Antibody variants against a Pseudomonas DUF2218 domain-containing protein

The surface covered by this antibody Fv was an arginine-rich patch of loops and adjoining helices on a DUF2218 domain-containing protein from Pseudomonas. All structures were predicted, and every verdict on binding came from scoring their interfaces, with nothing measured.

Target sequence: MQPSRYDAARSRIQAALAPLECHFTNRDSRGTFAFKAIDPQGVIHFESGRIRTAIYCNPTSLHHLLVAARKKLLAQNIELESWDERLTLEMIGQWEKAAKRTRR

Starting Fv: VH: EVQLVQSGAEVKKPGESLKISCKGSGYTFTDFLIGWVRQMPGKGLEWMGIIFPDDSDTRYSPSFQGQVTISADKSITTAYLQWSSLKASDTAMYYCARFEDPGGFDYWGQGTLVTVSS VL: DIVMTQTPLSSPVTLGQPASISCRSSQSLLDSDGYTILSWLQQRPGQPPRLLIYDATYRFSGVPDRFSGSGAGTDFTLKISRVEAEDVGVYYCMQYQQRPLTFGGGTKVEIK

A model of the two together, with the target as the first chain:
Amino acid sequence: MQPSRYDAARSRIQAALAPLECHFTNRDSRGTFAFKAIDPQGVIHFESGRIRTAIYCNPTSLHHLLVAARKKLLAQNIELESWDERLTLEMIGQWEKAAKRTRR
Amino acid sequence: EVQLVQSGAEVKKPGESLKISCKGSGYTFTDFLIGWVRQMPGKGLEWMGIIFPDDSDTRYSPSFQGQVTISADKSITTAYLQWSSLKASDTAMYYCARFEDPGGFDYWGQGTLVTVSS
Amino acid sequence: DIVMTQTPLSSPVTLGQPASISCRSSQSLLDSDGYTILSWLQQRPGQPPRLLIYDATYRFSGVPDRFSGSGAGTDFTLKISRVEAEDVGVYYCMQYQQRPLTFGGGTKVEIK
Repeated sequence: MQPSRYDAARSRIQAALAPLECHFTNRDSRGTFAFKAIDPQGVIHFESGRIRTAIYCNPTSLHHLLVAARKKLLAQNIELESWDERLTLEMIGQWEKAAKRTRR
Repeated sequence: EVQLVQSGAEVKKPGESLKISCKGSGYTFTDFLIGWVRQMPGKGLEWMGIIFPDDSDTRYSPSFQGQVTISADKSITTAYLQWSSLKASDTAMYYCARFEDPGGFDYWGQGTLVTVSS
Repeated sequence: DIVMTQTPLSSPVTLGQPASISCRSSQSLLDSDGYTILSWLQQRPGQPPRLLIYDATYRFSGVPDRFSGSGAGTDFTLKISRVEAEDVGVYYCMQYQQRPLTFGGGTKVEIK
């Protein structure tokens, strides 16, 4: 069984923000979830707000969210592991199909 | 163009089973949730539940939990609402609607009238 | 559960005149991102509902600009600046801030 895009999204978030530990909410009836990135002392350094299906099911949209999260954390002098997430041809194809879904 | 096309009207007797369908087209079906909404004759709208077809994550209104089953077959871009044993009080119009955040239910099916009588 | 209360139940209006519909929620519809999680739907006679307004104030694609939404928190208003014959129907507010998703009881707009 292939992982759902929900499962894949959580794995990508965890990888992008290492060594911080990400704690995820359960999905609500709208299919959204949120996460917090926490250091070993239990201090919360980042809170995402609700992440909609249009964002986490779109690899490029999720990538941009993670880039922004890392930028915010690095500006706070939080140490993060190296992260080099390359968009695959499959991810680019999915982004192109979903590009018309942009909402305000 | 986004379309949700529902199966046709049904006339049933109490105790019979029923499965009605909602076929989505014109968008990536697995990117959106699909909700089901009941409208009893002359009444307002009631949310029954919602499903994410990508992984079948399904949530029910407490009023409908255990009363219906919501499912989806993403290979044919179709969501379903089903009853194992219909009651006369199930007589209503049933709508499927695509869910987007923001927006809520942005596109709606034409409705399926279900009539349950002896 | 968030209870949605609409007034009036019926709004007879002369063609070309404004109509105003109120919706009140039992809890705040402001989400953590600062958005108001309130939509307005129109149901014309014999038709399915259609989305008019989302996030309390934003018109959905294809909705004429005579429809406008306002309000925040718990008190919301849908206005039709000049009612046309095609605006006859029942209007519902809906919240999706929390589960279960709930609708107002509806307001019937009709031509007198």

Binder residues carry H: for the heavy chain or L: for the light chain, and residues without a prefix belong to the target. Numbering is sequential along each chain and follows no antibody scheme. Each candidate was made from the best design so far, called the reference, and compared with it.

Candidate 1. Swapping H:aspartate 54 to glutamate and L:tyrosine 58 to leucine was predicted to be deleterious. In the starting design, H:Asp54 in CDR-H2 formed a salt bridge with Arg5, while L:Tyr58 in CDR-L2 lay against Arg104 and hydrogen-bonded to it. The variant could not be placed reliably on the target. A longer acid may have reached Arg5 awkwardly, and leucine has no hydrogen-bonding side chain, but neither swap was tested alone. The starting design remained the reference.

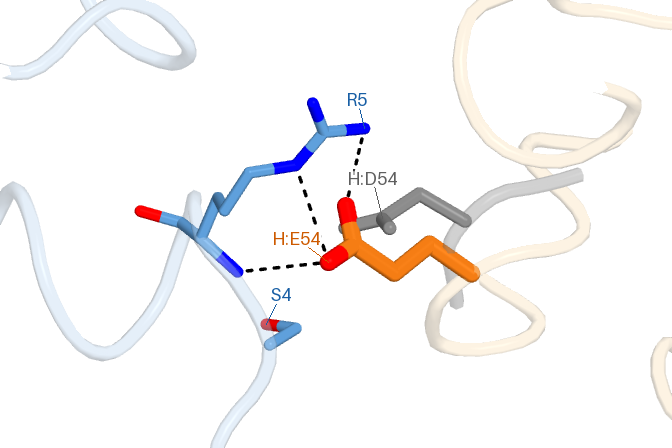
H:aspartate 54 to glutamate beside Ser4 and Arg5, with the old side chain in gray, the new one in orange and target residues in blue. Here and below, any dashes link polar atoms that lie close in one sampled model; a bond that most other predictions lack is treated as absent in the text.

Candidate 2. Changing H:glycine 103 to glutamate and L:isoleucine 37 to tyrosine gave a predicted gain. In CDR-L1, L:Ile37 had only grazed Arg30, whereas the tyrosine rested against it and hydrogen-bonded to Arg30 and Arg52. The CDR-H3 position made no consistent target contact as either H:Gly103 or H:Glu103. Elsewhere, H:Asp101 lost its backbone hydrogen bond to Arg52, and L:Tyr96 its packing against Arg30. The contacts suggested that the new ring and hydroxyl suited these arginines, although the paired swaps left the credit unassigned. Both were carried forward.

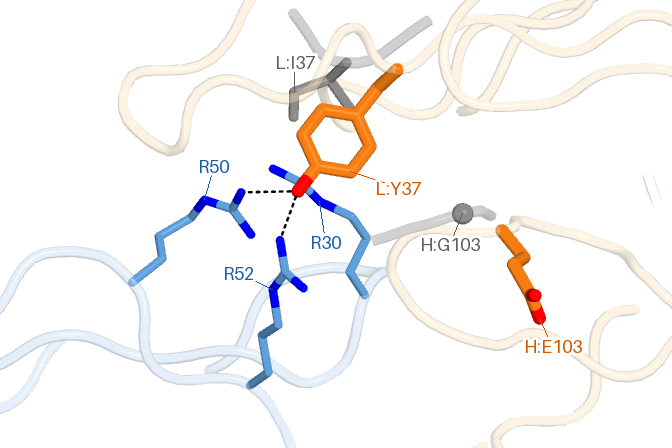
L:isoleucine 37 to tyrosine and H:glycine 103 to glutamate, shown with target Arg30, Arg50 and Arg52.

Candidate 3. The swap of H:leucine 33 to phenylalanine was predicted to destabilize the complex severely. H:Leu33 in CDR-H1 had sat against Arg30, and no dependable binding arrangement emerged with phenylalanine. Since both side chains are hydrophobic, shape was the likelier problem: a larger, rigid ring may have crowded the loop bearing Arg30. The leucine was kept.

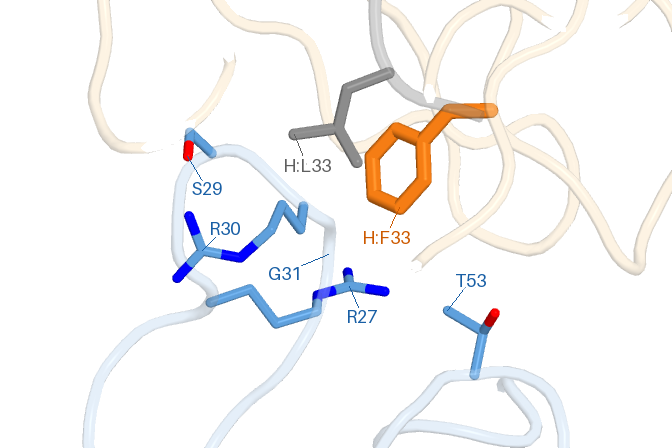
H:leucine 33 to phenylalanine among target Arg27, Ser29, Arg30, Gly31 and Thr53.

Candidate 4. Changing L:arginine 99 to alanine was predicted to be beneficial. The arginine in CDR-L3 had packed against Ser29, which the alanine scarcely reached, so added contact did not explain the result. Removing a long, positively charged side chain near an already positive surface plausibly eased repulsion or crowding. This candidate became the reference.

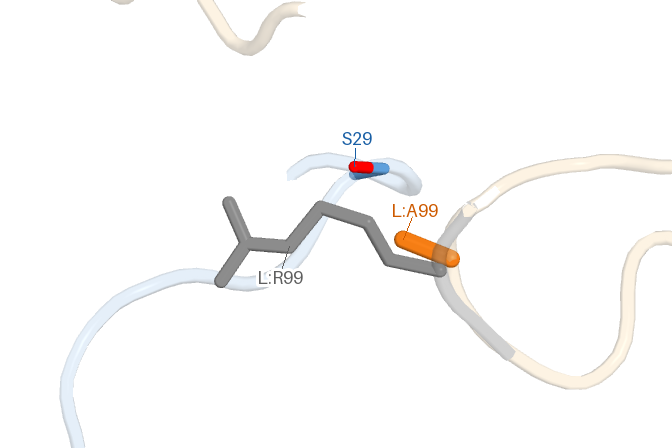
L:arginine 99 to alanine next to target Ser29.

Candidate 5. Swapping H:phenylalanine 99 to arginine produced a large predicted loss. Both side chains at this CDR-H3 position lay against Arg30, but the new one brought its own positive charge close to the target's. An aromatic face can interact favorably with a guanidinium group, so trading it for a like charge was the probable cause. H:Asp101 also stopped packing against Arg52, and new backbone hydrogen bonds from H:Asp31 to Thr53 and H:Asp101 to Arg52 did not compensate. The swap was dropped.

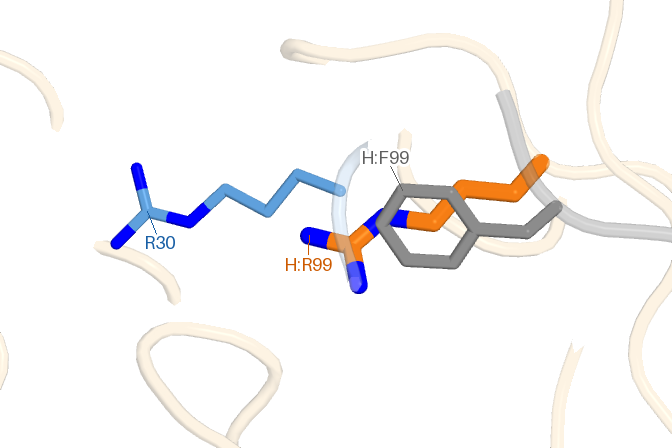
H:phenylalanine 99 to arginine beside target Arg30.

Candidate 6. The swap of H:aspartate 101 to lysine was predicted to be very harmful. In the reference, this CDR-H3 aspartate leaned on Arg52 and formed a salt bridge with it. The lysine variant had no trustworthy placement from which to read contacts. Reversing the charge presumably turned attraction into repulsion, and the reference stood.

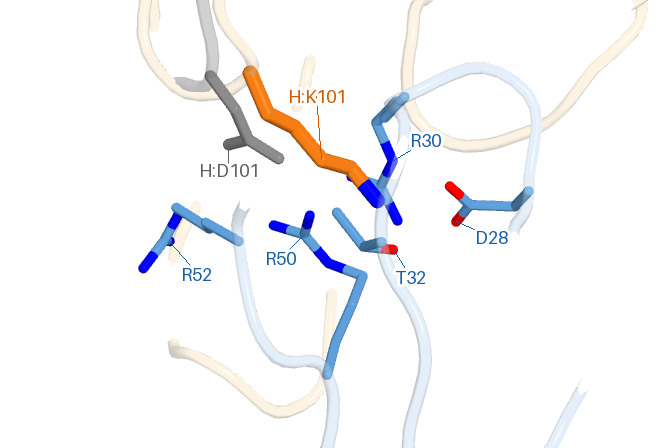
H:aspartate 101 to lysine, with the variant laid onto the earlier design's pose, near target Asp28, Arg30, Thr32, Arg50 and Arg52.

Candidate 7. A design combining H:phenylalanine 52 to methionine with H:aspartate 57 to asparagine was far inferior by the score. Within CDR-H2, H:Phe52 had covered Thr53 and Cys57 on a target helix, but methionine lay against Arg27 instead. H:Asp57 had both packed and formed a salt bridge with Arg27, which the uncharged asparagine only brushed. The binder shifted: H:Asp54 exchanged Arg5 for Arg27 as its salt-bridge partner, H:Thr30 lost its backbone hydrogen bond to Arg5, and H:Asp31 met Cys57. Losing the ring, the charge or both could have disturbed the fit. Neither swap was retained.

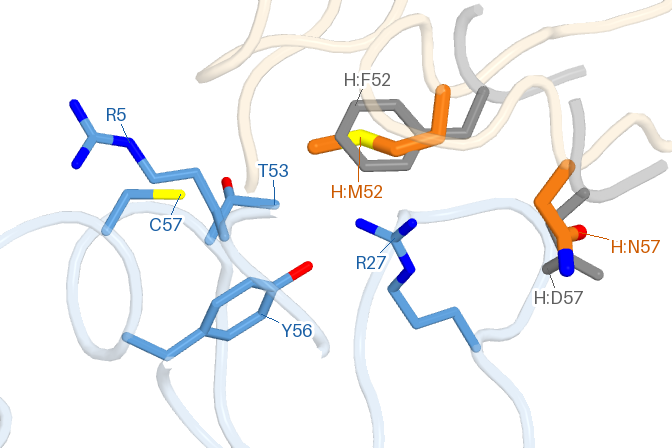
H:phenylalanine 52 to methionine and H:aspartate 57 to asparagine, with target Arg5, Arg27, Thr53, Tyr56 and Cys57.

Candidate 8. Together, H:arginine 59 to tyrosine and L:tyrosine 96 to leucine were predicted to stabilize the complex. H:Arg59 in CDR-H2 had hydrogen-bonded to the backbone of Arg27, while the tyrosine settled against Asp28 and Ser29. In CDR-L3, L:Tyr96 and L:Leu96 alike made only marginal contact with Arg30, and neighboring L:Gln97 lost its backbone hydrogen bond to that residue. A neutral ring may have suited this arginine-bearing loop better than another positive charge, though the effects of the swaps were not separated. Both entered the reference.

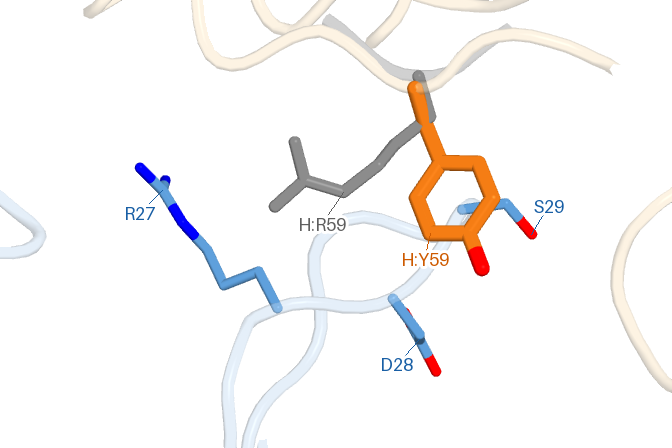
H:arginine 59 to tyrosine alongside target Arg27, Asp28 and Ser29.

Candidate 9. Changing L:leucine 101 to phenylalanine was predicted to be neutral. The CDR-L3 leucine had hardly touched Ser29, whereas the ring packed against Ser29 and Arg30. H:Tyr59 also gained packing with Arg27 and a hydrogen bond to its backbone, and L:Leu96 gained a backbone hydrogen bond to Arg30. The contacts did not explain why this fuller interface brought no advantage. The swap was not adopted.

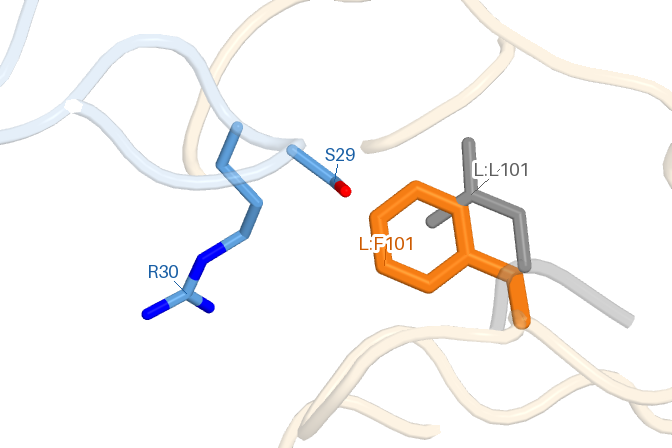
L:leucine 101 to phenylalanine near target Ser29 and Arg30.

Candidate 10. The pairing of H:threonine 30 to tryptophan with L:arginine 59 to aspartate was predicted to be harmless, with no clear benefit. In CDR-H1, H:Trp30 kept the threonine's backbone hydrogen bond to Arg5, as a main-chain interaction allows, and added packing against Thr102. Neither L:Arg59 nor L:Asp59 in CDR-L2 engaged the target consistently. The reference was unchanged.

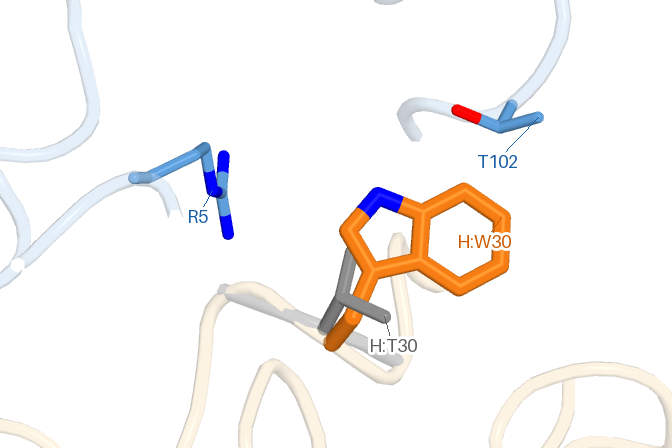
H:threonine 30 to tryptophan, with the old binder laid onto the new pose, beside target Arg5 and Thr102.

Candidate 11. Swapping H:aspartate 57 to lysine and H:arginine 98 to tyrosine was predicted to be strongly deleterious. No convincing complex was obtained. Lysine put a positive charge where H:Asp57 had paired with Arg27, a likely source of repulsion. H:Arg98 had no lasting target contact, but it sat at the base of CDR-H3 and might have supported that loop's shape, so either swap could have contributed. Both were discarded.

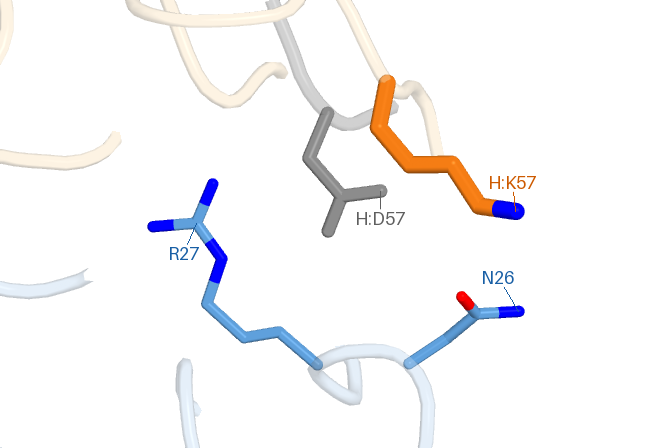
H:aspartate 57 to lysine next to target Asn26 and Arg27.

Candidate 12. Changing H:aspartate 54 to leucine and L:tyrosine 35 to histidine led to a steep predicted loss. In the reference, H:Asp54 formed its salt bridge with Arg5, and L:Tyr35 in CDR-L1 lay against Arg52. The variant's placement was too uncertain to interpret. Leucine cannot pair with a charge and histidine offers a smaller ring, but their shares of the loss were unknown. Neither was carried forward.

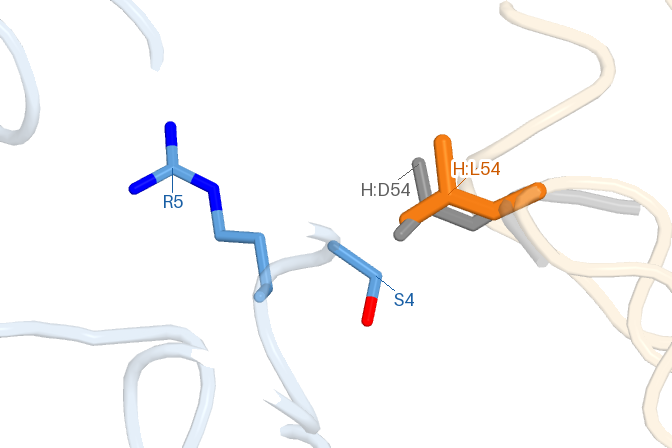
H:aspartate 54 to leucine beside target Ser4 and Arg5.

Candidate 13. The swap of L:arginine 59 to glutamate left the design about level by the score. Neither side chain made a persistent contact with the target. As with aspartate in candidate 10, adding negative charge here achieved little, which suggested that an acid needed a partner within reach to help. L:Arg59 stayed.

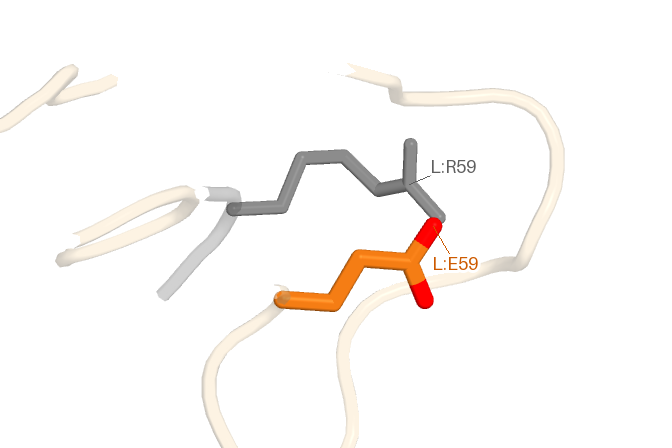
L:arginine 59 to glutamate, with no target residue close enough to be drawn.

Candidate 14. Changing H:aspartate 31 to arginine was predicted to be harmful. The CDR-H1 aspartate had formed a salt bridge with Arg5, whereas the arginine merely skimmed Thr53. The binder moved on the target, and H:Asp54 lost its own salt bridge to Arg5. A single charge reversal thus appeared to undo the wider acidic grip on that residue. The aspartate was retained.

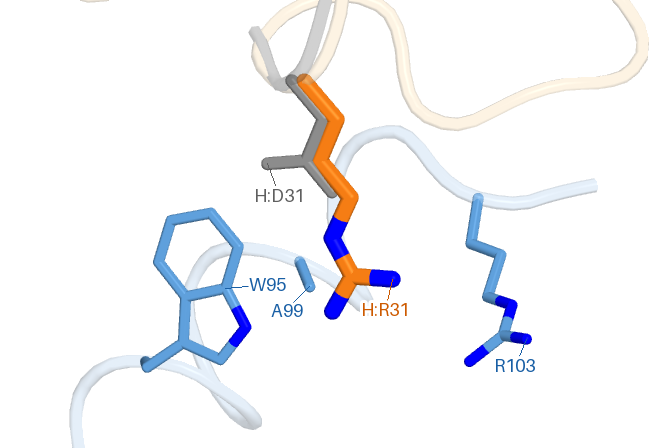
H:aspartate 31 to arginine, with the old binder laid onto the new pose, shown with target Trp95, Ala99 and Arg103.

Candidate 15. Combining H:glutamate 103 to arginine with L:alanine 99 to serine gave neither a predicted gain nor a loss. H:Glu103 and H:Arg103 each only grazed Arg104, which may explain why this charge reversal was tolerated. L:Ser99 remained small and uncharged while hydrogen-bonding to the side chain and backbone of Ser29. L:Gln97 gained a backbone hydrogen bond to Arg50 and L:Leu101 closed onto Ser29, but L:Asp31 lost its salt bridge with Arg30. Opposing effects may also have cancelled. The reference was kept.

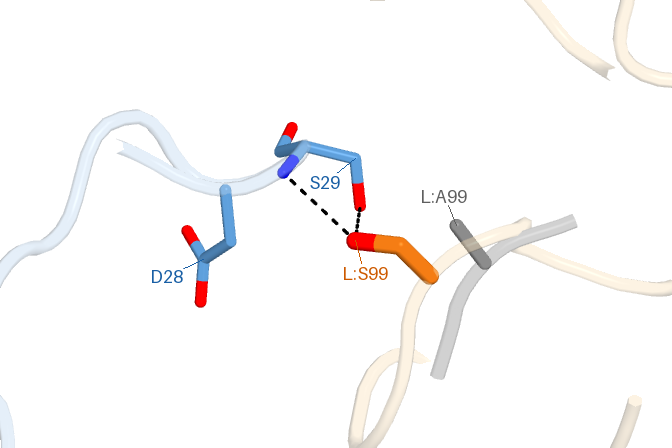
L:alanine 99 to serine near target Asp28 and Ser29.

Candidate 16. Swapping H:phenylalanine 99 to valine and L:tyrosine 37 to serine was predicted to destabilize the complex greatly. Both rings had rested against Arg30, and in this reference L:Tyr37 hydrogen-bonded to Arg30 and Arg50. The variant yielded no reliable binding mode. The shorter side chains probably left Arg30 poorly enclosed, with serine's hydroxyl unable to reach as far as tyrosine's, although neither swap was isolated. Both were rejected.

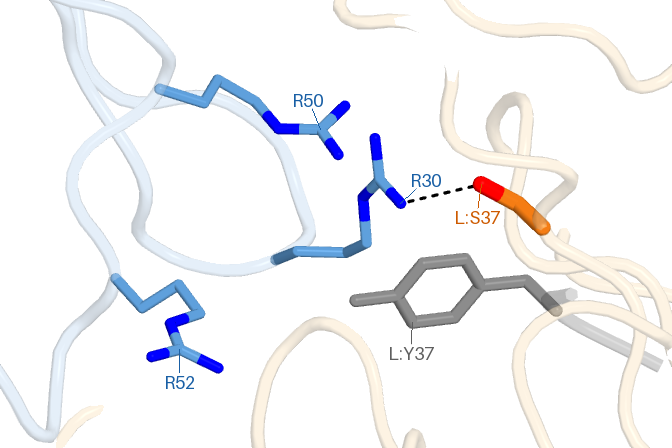
L:tyrosine 37 to serine among target Arg30, Arg50 and Arg52.

The best design overall was candidate 8, which was far superior to the start by the score and had a confidently predicted interface. It carried H:arginine 59 to tyrosine, H:glycine 103 to glutamate, L:isoleucine 37 to tyrosine, L:tyrosine 96 to leucine and L:arginine 99 to alanine.

Final Fv: VH: EVQLVQSGAEVKKPGESLKISCKGSGYTFTDFLIGWVRQMPGKGLEWMGIIFPDDSDTYYSPSFQGQVTISADKSITTAYLQWSSLKASDTAMYYCARFEDPEGFDYWGQGTLVTVSS VL: DIVMTQTPLSSPVTLGQPASISCRSSQSLLDSDGYTYLSWLQQRPGQPPRLLIYDATYRFSGVPDRFSGSGAGTDFTLKISRVEAEDVGVYYCMQLQQAPLTFGGGTKVEIK

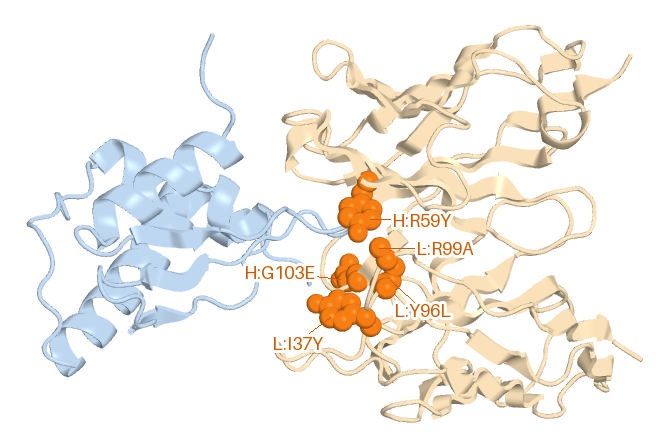
The whole final complex, with the target in pale blue, the binder in pale orange and side chains that differ from the start as orange spheres.

The predictions favored a binder that met the target's arginines with well-placed acids. H:Asp31 and H:Asp54 paired with Arg5, H:Asp55 and H:Asp57 with Arg27, and H:Asp101 with Arg50 and Arg52. Single swaps supported H:Asp31 and H:Asp101 most directly, while the evidence for H:Asp54 and H:Asp57 came from paired swaps. The final model also linked L:Asp31 to Arg30 and Arg50, L:Asp33 to Arg50 and Arg52, and H:Glu100 to Arg103, though these acids, like H:Asp55, were never varied.

Around Arg30, the predictions favored the rings of H:Phe99 and L:Tyr37, together with H:Leu33. The preferred design also placed aromatic side chains elsewhere: H:Phe52 on Thr53 and Cys57, H:Tyr59 on Asp28 and Ser29, L:Tyr35 on Arg52 and L:Tyr54 on Arg104. Beside Ser29, which H:Trp47 and H:Ile50 also covered, a small uncharged residue such as L:Ala99 was preferred to arginine. Extra bulk at H:Thr30 or L:Leu101 and acids out of the target's reach brought no predicted benefit. The changes to avoid, according to the models, were positive charges facing the target's arginines, removal of the acids paired with them, and crowding or hollowing out the site around Arg30.